Student: The target is a transcription termination/antitermination NusG family protein from Erwiniaceae.

Target sequence: LHCQIIRAEIPDVCEQRPLCWQVATHRRRKMGEILSLVGGAVKCWYLLYCKSGFKNTIRRLNELGVEVYQPTMVKVQLRTDCHSVRLKEKPLFNNYLFLSFDVNQLHTTTICQIPGAIGFVRFGSEPCVVSPDVISAIECAKAKALNNDDGSVDCINVHPALILKIQDIVKLRSSDERMAEFTKLLSFIRE

Starting minibinder: QSRFERVIRSYARALRGARSSAEAERIFNSYAQLVVQRFPRDEDLAERVARRIGEDRRAWRAQ

Structure prediction before any mutation:
């Protein structure tokens, strides 16, 4: 895999006896203190890599209150038998699901215990976070490709350059290439 | 220009454009995602962003 996929970190109680435990406890307490300053729920979008046939995985995620999004792209296929064109929808990223949840209410390790859930895409030790603008840009790029803007997708507040980058990603032939470029885009936005 | 200043400027611009509580909440959540992403690597940035979001969220609710 071109993306770094790591299981959720196991608490590191064995690095050093009391000092290692004290450091790990401090990090958890500090994170809670910082997030409380936000004054409400903190839902983020994450990328989960799944085994093929993840229908039961999606069901389990929905039961946990996780919003699941699997973006698709449109392929134009020329039919050779009748000289017509058909539109075909395919997953934009094979074996990946976008998940929205509050990590303080539902830990990534709980999600990774679901059968079919392999692991989250990570930048180093931290799960990759997908901004809502990127989600909107994916939907805007699809709407433009379908020439179908019925107003259900908010494209006005999405930066045009982001939509263009997504459109370039969609043009890549393989799902692996698309995910590689997508994670590069996410890394750039994170900075 | 510091990374904090860039984030706060982007956030302030987005929030200024919000026309409804739903839009404001999307912006609060979007920048709260930055807090989750930067912790533990940049606790100062995460804390400053989180404080600003909390303050603005309270101000929006008081209107």
């Amino acid at each position: 895999l071109h993306c770094q996929i790591i299981r959720a970190e196991i608490p590191d109680v064995c690095e050093q006896r009391p000092l290692c435990w004290q450091v790990a406890t401090h990090r958890r307490r500090k994170m809670g203190e910082i997030l409380s300053l936000v004054g409400g729920a903190v839902k983020c979008w994450y990328l989960l890599y799944c085994k093929s046939g993840f229908k039961n995985t999606i069901r389990r995620l929905n039961e946990l209150g996780v919003e699941v999004y699997q973006p698709t792209m449109v392929k134009v296929q020329l039919r050779t038998d009748c000289h017509s064109v058909r539109l075909k929808e395919k997953p934009l990223f094979n074996n990946y699901l976008f998940l929205s949840f509050d990590v303080n209410q539902l830990h990534t390790t709980t999600i990774c215990q679901i059968p079919g859930a392999i692991g989250f895409v990570r930048f180093g030790s931290e799960p990759c976070v997908v901004s809502p603008d990127v989600i909107s840009a994916i939907e805007c790029a699809k709407a433009k490709a379908l020439n179908n803007d019925d107003g259900s997708v908010d494209c006005i507040n999405v930066h045009p350059a982001l939509i263009l980058k997504i459109q370039d990603i969609v043009k890549l032939r393989s799902s692996d290439e698309r995910m590689a470029e997508f994670t590069k885009l996410l890394s750039f936005i994170r900075e | 220009q510091s990374r904090f200043e860039r984030v706060i400027r982007s956030y302030a611009r987005a929030l200024r454009g919000a026309r409804s509580s739903a839009e404001a909440e999307r912006i609060f959540n979007s920048y709260a995602q930055l807090v989750v992403q930067r912790f533990p690597r940049d606790e100062d940035l995460a804390e400053r962003v989180a404080r600003r979001i909390g303050e603005d969220r309270r101000a929006w609710r008081a209107q």

All structures and binding effects here are computed with a model rather than measured.

What happens with Q37I and A50I in the binder?

Tutor: This mutant comes out behind in the prediction. In the starting design, our baseline, Q37 in helix 2 rests against target V129, and A50 in helix 3 against target I34 and L37. Isoleucine might crowd the alanine's spot, but the mutant cannot be placed reliably, and neither mutation is isolated.

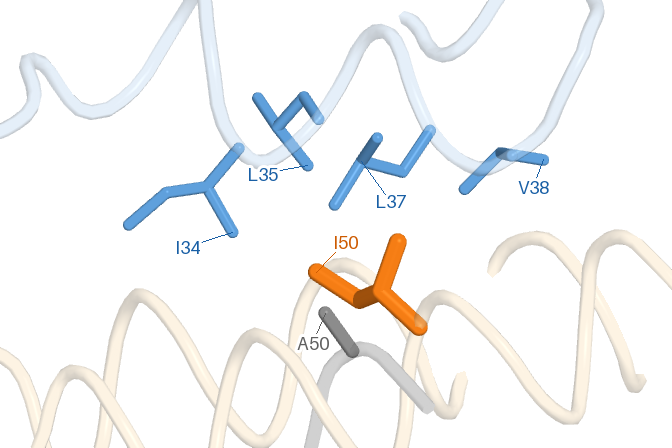
A50I near target I34, L35, L37 and V38, with the old side chain gray, the new one orange and target residues blue. These views use one predicted model apiece and draw its polar contacts as dashes; the text goes by what most predictions agree on, which may be fewer bonds.

Student: What about I53A with R57Y, both in helix 3?

Tutor: The calculation disfavors the pair. Baseline I53 only grazes target V38, while R57 hydrogen-bonds to that residue's backbone. Losing this bond could matter, though the mutant's position is too uncertain to tell.

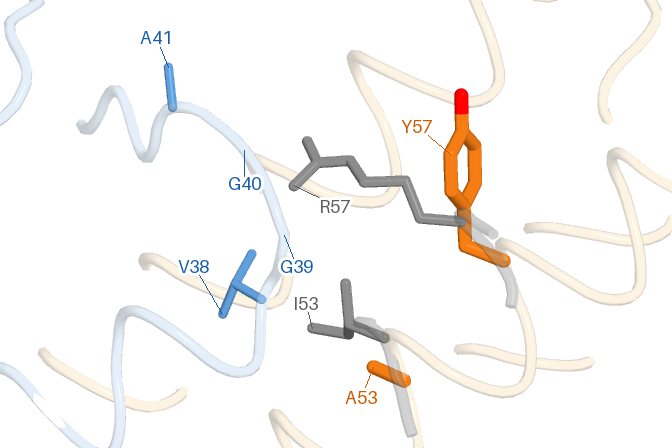
R57Y and I53A, overlaid on the earlier pose beside target V38, G39, G40 and A41.

Student: And P40F, in helix 2?

Tutor: The modelled interface improves greatly. Proline lay against target E126. The binder shifts, and phenylalanine nestles among target M31, V129, S131, P132, I189 and R190, probably burying much more nonpolar surface. Binder E47 also gains a salt bridge to target R29. This mutant becomes the baseline.

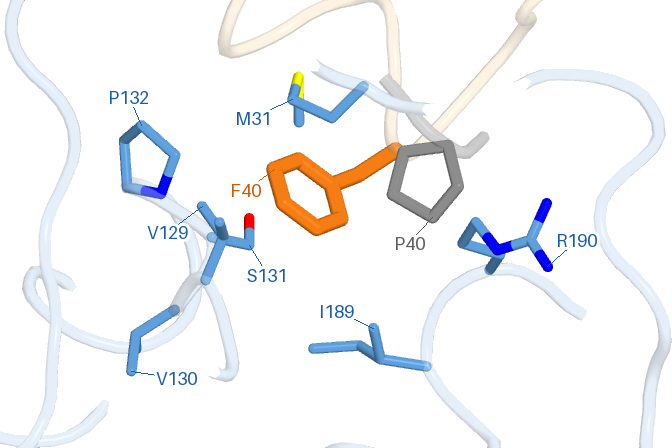
P40F among target M31, V129, S131, P132, I189 and R190.

Student: How does F39Y, next door, fare?

Tutor: Computed binding goes down sharply. F39 lies against target M31 and I34 and alongside R27 and K30, whose long side chains offer nonpolar surface too. Tyrosine keeps no stable contact, and as the binder moves, its F40 leaves target M31. The added hydroxyl may be hard to accommodate in that greasy site.

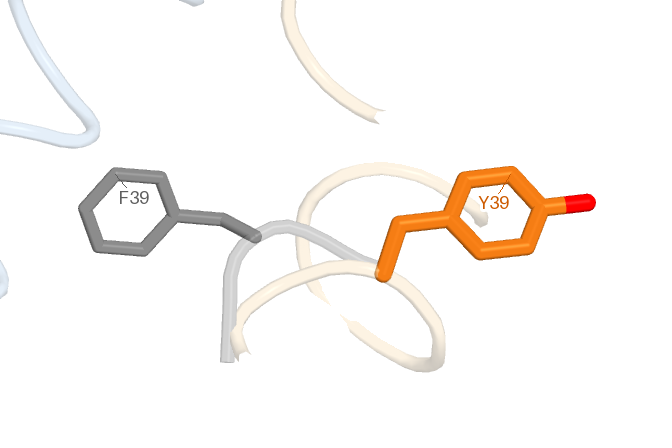
F39Y, with no target residue near enough to draw.

Student: What does F39M do?

Tutor: It too is strongly disfavored by the calculation. Methionine fails to hold F39's contacts, and the binder shifts much as with tyrosine. Hydrophobicity alone seems insufficient: the site apparently suits a flat, wholly nonpolar ring.

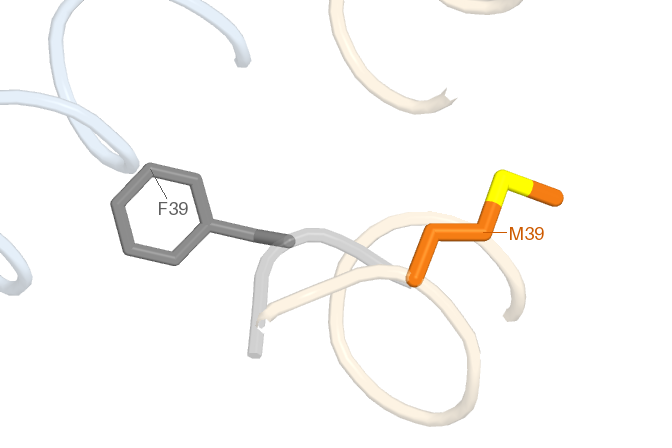
F39M, with no target residues in drawing range.

Student: And R41I, in helix 2?

Tutor: That mutant is predicted to bind more weakly. In this baseline, R41 forms a salt bridge with target D133. Uncharged isoleucine finds no lasting partner, and binder I53 also slips off target V38. The lost charge pair is a plausible cause.

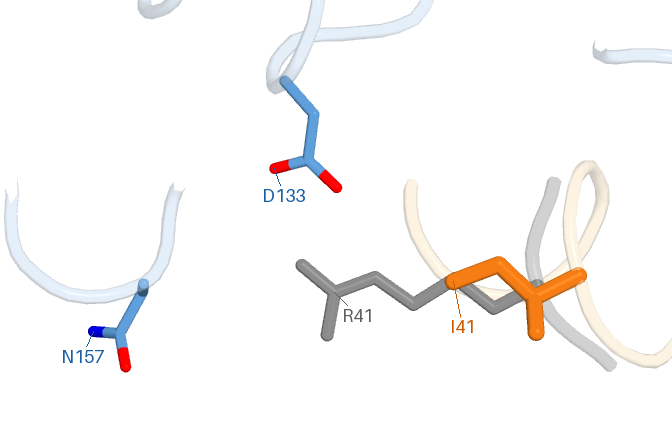
R41I near target D133 and N157.

Student: What about E43D and R51F in helix 3?

Tutor: The modelled interface deteriorates badly. E43's salt bridge to target R190 gives way to the shorter aspartate lying against target I34. R51 leaned on target L37, which phenylalanine merely brushes. The binder moves and its F40 loses target M31, but I cannot apportion the loss between the mutations.

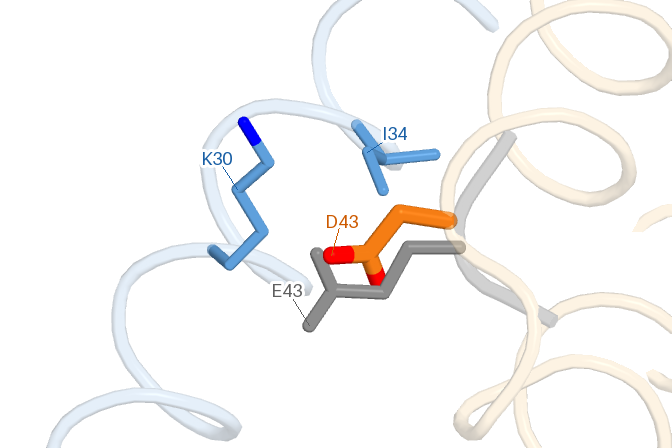
E43D beside target K30 and I34.

Student: How about Q33R with V35L, in helix 2?

Tutor: They come out far behind in the prediction. Q33 hydrogen-bonds to the backbone of target K43, whereas arginine rests on target C44 and P132. Binder position 35 makes only glancing contact with either side chain. In the shifted pose, F40 loses target M31 and V129. Either mutation could be responsible.

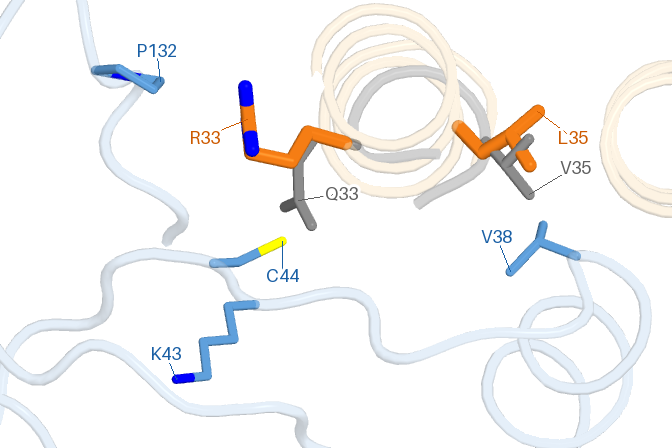
Q33R and V35L near target V38, K43, C44 and P132.

Student: What does F40W give?

Tutor: A large drop in computed binding. The binder shifts, and tryptophan lies against target R27 and E126 instead of the patch around M31 and P132. Its double ring is probably too bulky for the space phenylalanine occupies.

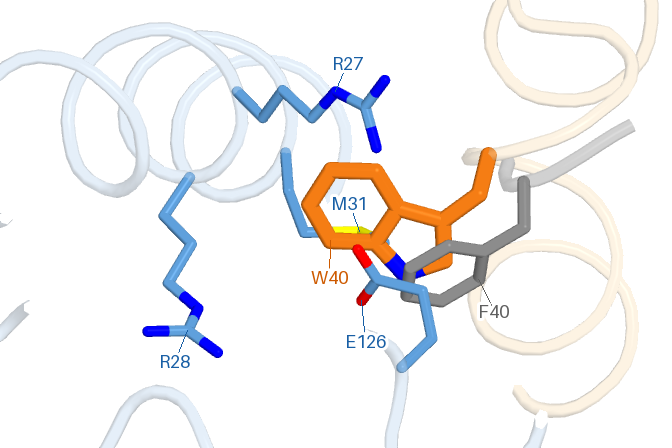
F40W with target R27, R28, M31 and E126.

Student: And R57Y by itself?

Tutor: The calculation heavily disfavors it. R57 hydrogen-bonds to the backbone of target V38 and lies against G39, where a target helix ends. Arginine is well suited to exposed carbonyls at such ends, and tyrosine may be unable to substitute. With no dependable pose for the mutant, that remains an inference.

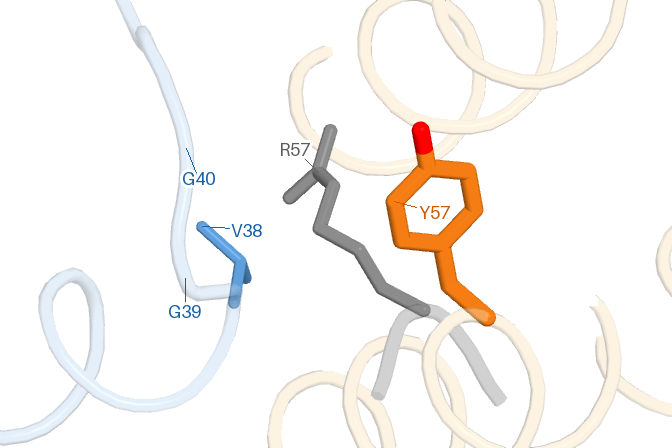
R57Y, overlaid on the earlier pose beside target V38, G39 and G40.

Student: What about A46V, in helix 3?

Tutor: It is predicted to bind much more weakly. A46 scarcely reaches target I34, and the mutant's placement is uncertain, so the contacts do not explain this. Branched valine might crowd the site or suit the helix less well.

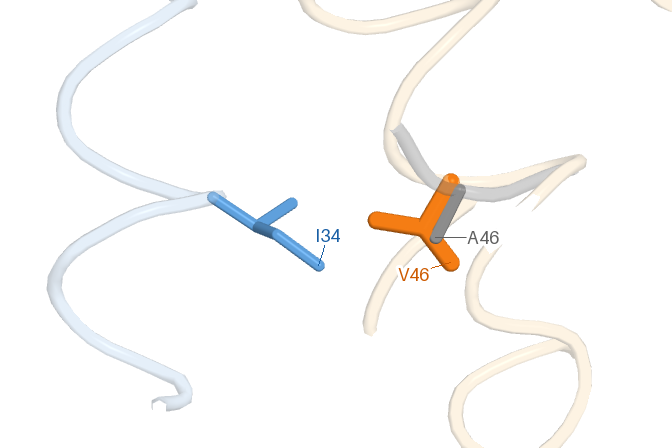
A46V, overlaid on the earlier pose next to target I34.

Student: How do F40H and E43G do together?

Tutor: The modelled interface deteriorates. The binder shifts, and the more polar histidine only skims target M31 and E126, giving up phenylalanine's broad packing. Glycine loses the salt bridge to target R190 and may also loosen helix 3. Both could contribute.

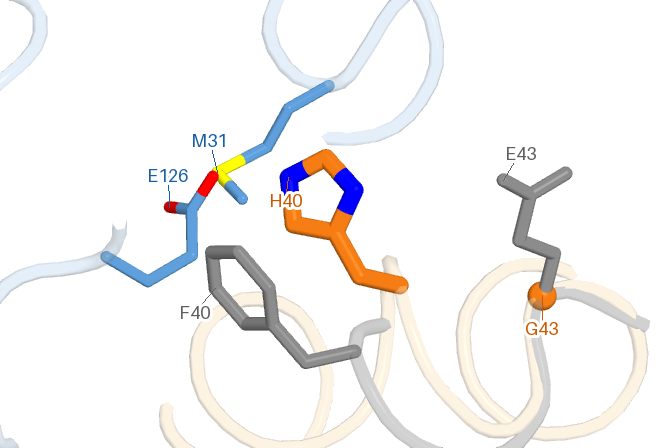
F40H and E43G near target M31 and E126.

Student: And E47A, in helix 3?

Tutor: Computed binding goes up. Alanine gives up the salt bridge to target R29 but keeps the contact with target I34. The binder resettles: A32 gains target V42, F40 leaves target V129 and S131 while keeping M31, and E43 now pairs with target R27 and K30. Perhaps a small nonpolar residue suits I34 better than a charged one. This is the new baseline, carrying P40F and E47A.

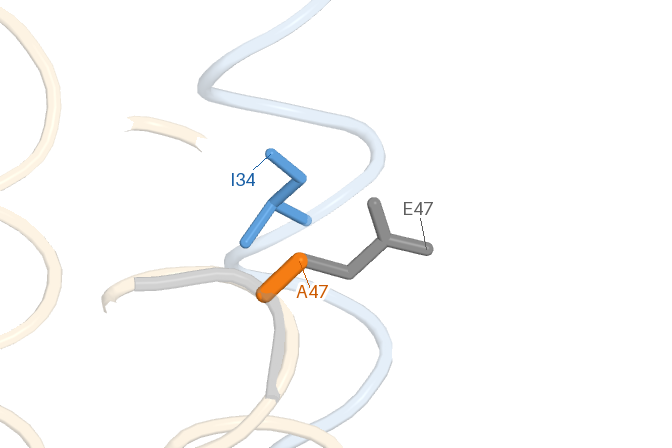
E47A beside target I34.

Student: What does F39Y do on this baseline?

Tutor: It again falls far behind in the prediction. Tyrosine loses the packing on target R27, K30, M31 and I34, and binder E43 loses its salt bridge to R27. This time the overall pose holds, which suggests a local problem with the hydroxyl.

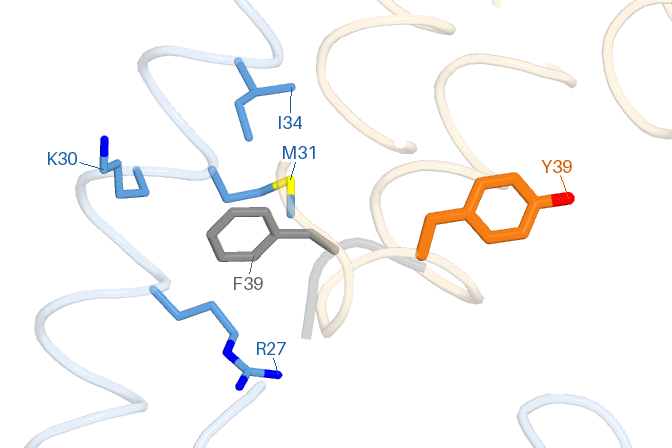
F39Y with target R27, K30, M31 and I34.

Student: What about R38L in helix 2, with I53V?

Tutor: The calculation favors this mutant. R38 hydrogen-bonded to the backbone of target R190, whereas leucine has no consistent partner. Valine, like isoleucine, just brushes target V38. The contacts do not account for the gain, and neither mutation can be credited alone. Both join the baseline.

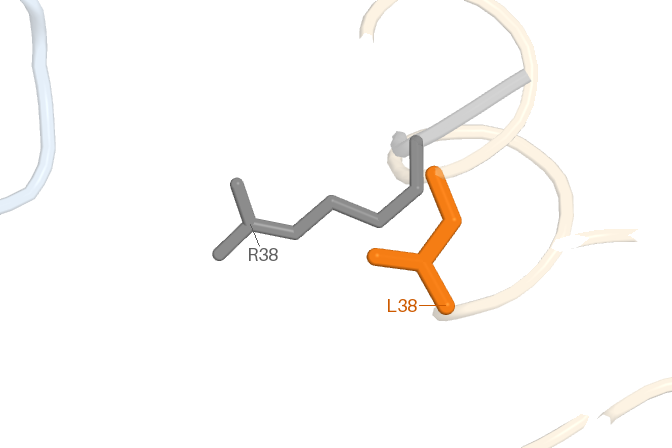
R38L, with no target residue close enough to show.

Student: And F40R with E43S?

Tutor: Computed binding goes down steeply. Arginine trades phenylalanine's contact with target M31 for a place near the positive R27 and R190. Serine loses the salt bridges to target R27 and K30, only grazing K30 and I34. Repulsion and lost attraction probably both count, though they are not separated.

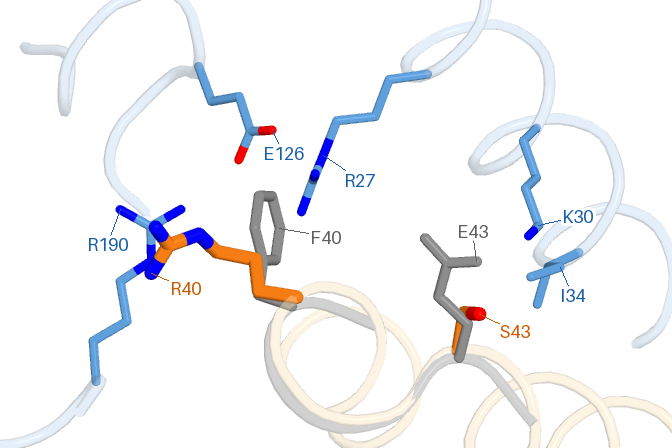
F40R and E43S among target R27, K30, I34, E126 and R190.

Student: Which design is best overall?

Tutor: The one with R38L, P40F, E47A and I53V. It comes out far ahead of the start in the prediction, with a confidently modelled interface.

Final sequence: QSRFERVIRSYARALRGARSSAEAERIFNSYAQLVVQLFFRDEDLAARVARRVGEDRRAWRAQ

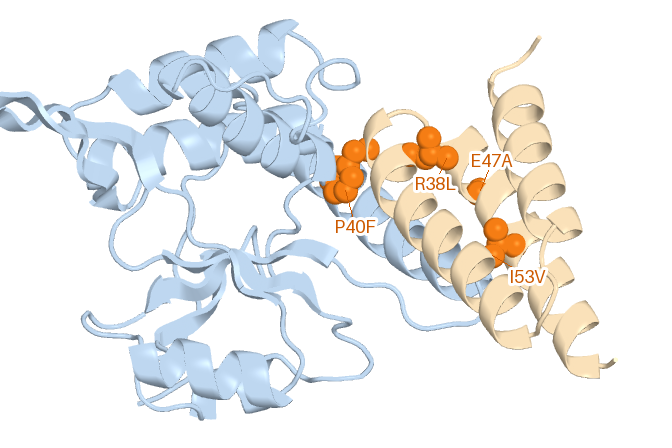
The final complex, with the target pale blue, the binder pale orange and side chains that differ from the start as orange spheres.

Student: So what does this target want from a binder?

Tutor: The predictions favor nonpolar packing along the target helix bearing M31, I34, L35, L37 and V38. Phenylalanine is preferred at binder 39, against M31 and I34, and at 40, against M31. Small side chains cover the rest: binder A32, V35 and V36 around target L35, V38, V42 and C44, and binder A47 and A50 against target I34.

Around that core, they favor keeping binder R57 for the backbone of target V38, and R41, which paired with target D133 in an earlier pose. Binder E43, facing target R27 and K30, and Q33, bonded to the backbone of target K43, also look useful, although neither was changed alone.

The calculation disfavors tyrosine or methionine at binder 39, tryptophan at 40, valine at 46 and tyrosine at 57. On evidence from paired mutations only, it also argues against histidine or arginine at 40 and isoleucine at 50. Not every polar contact needs keeping, since computed binding rises in mutants that drop those of binder E47 and R38.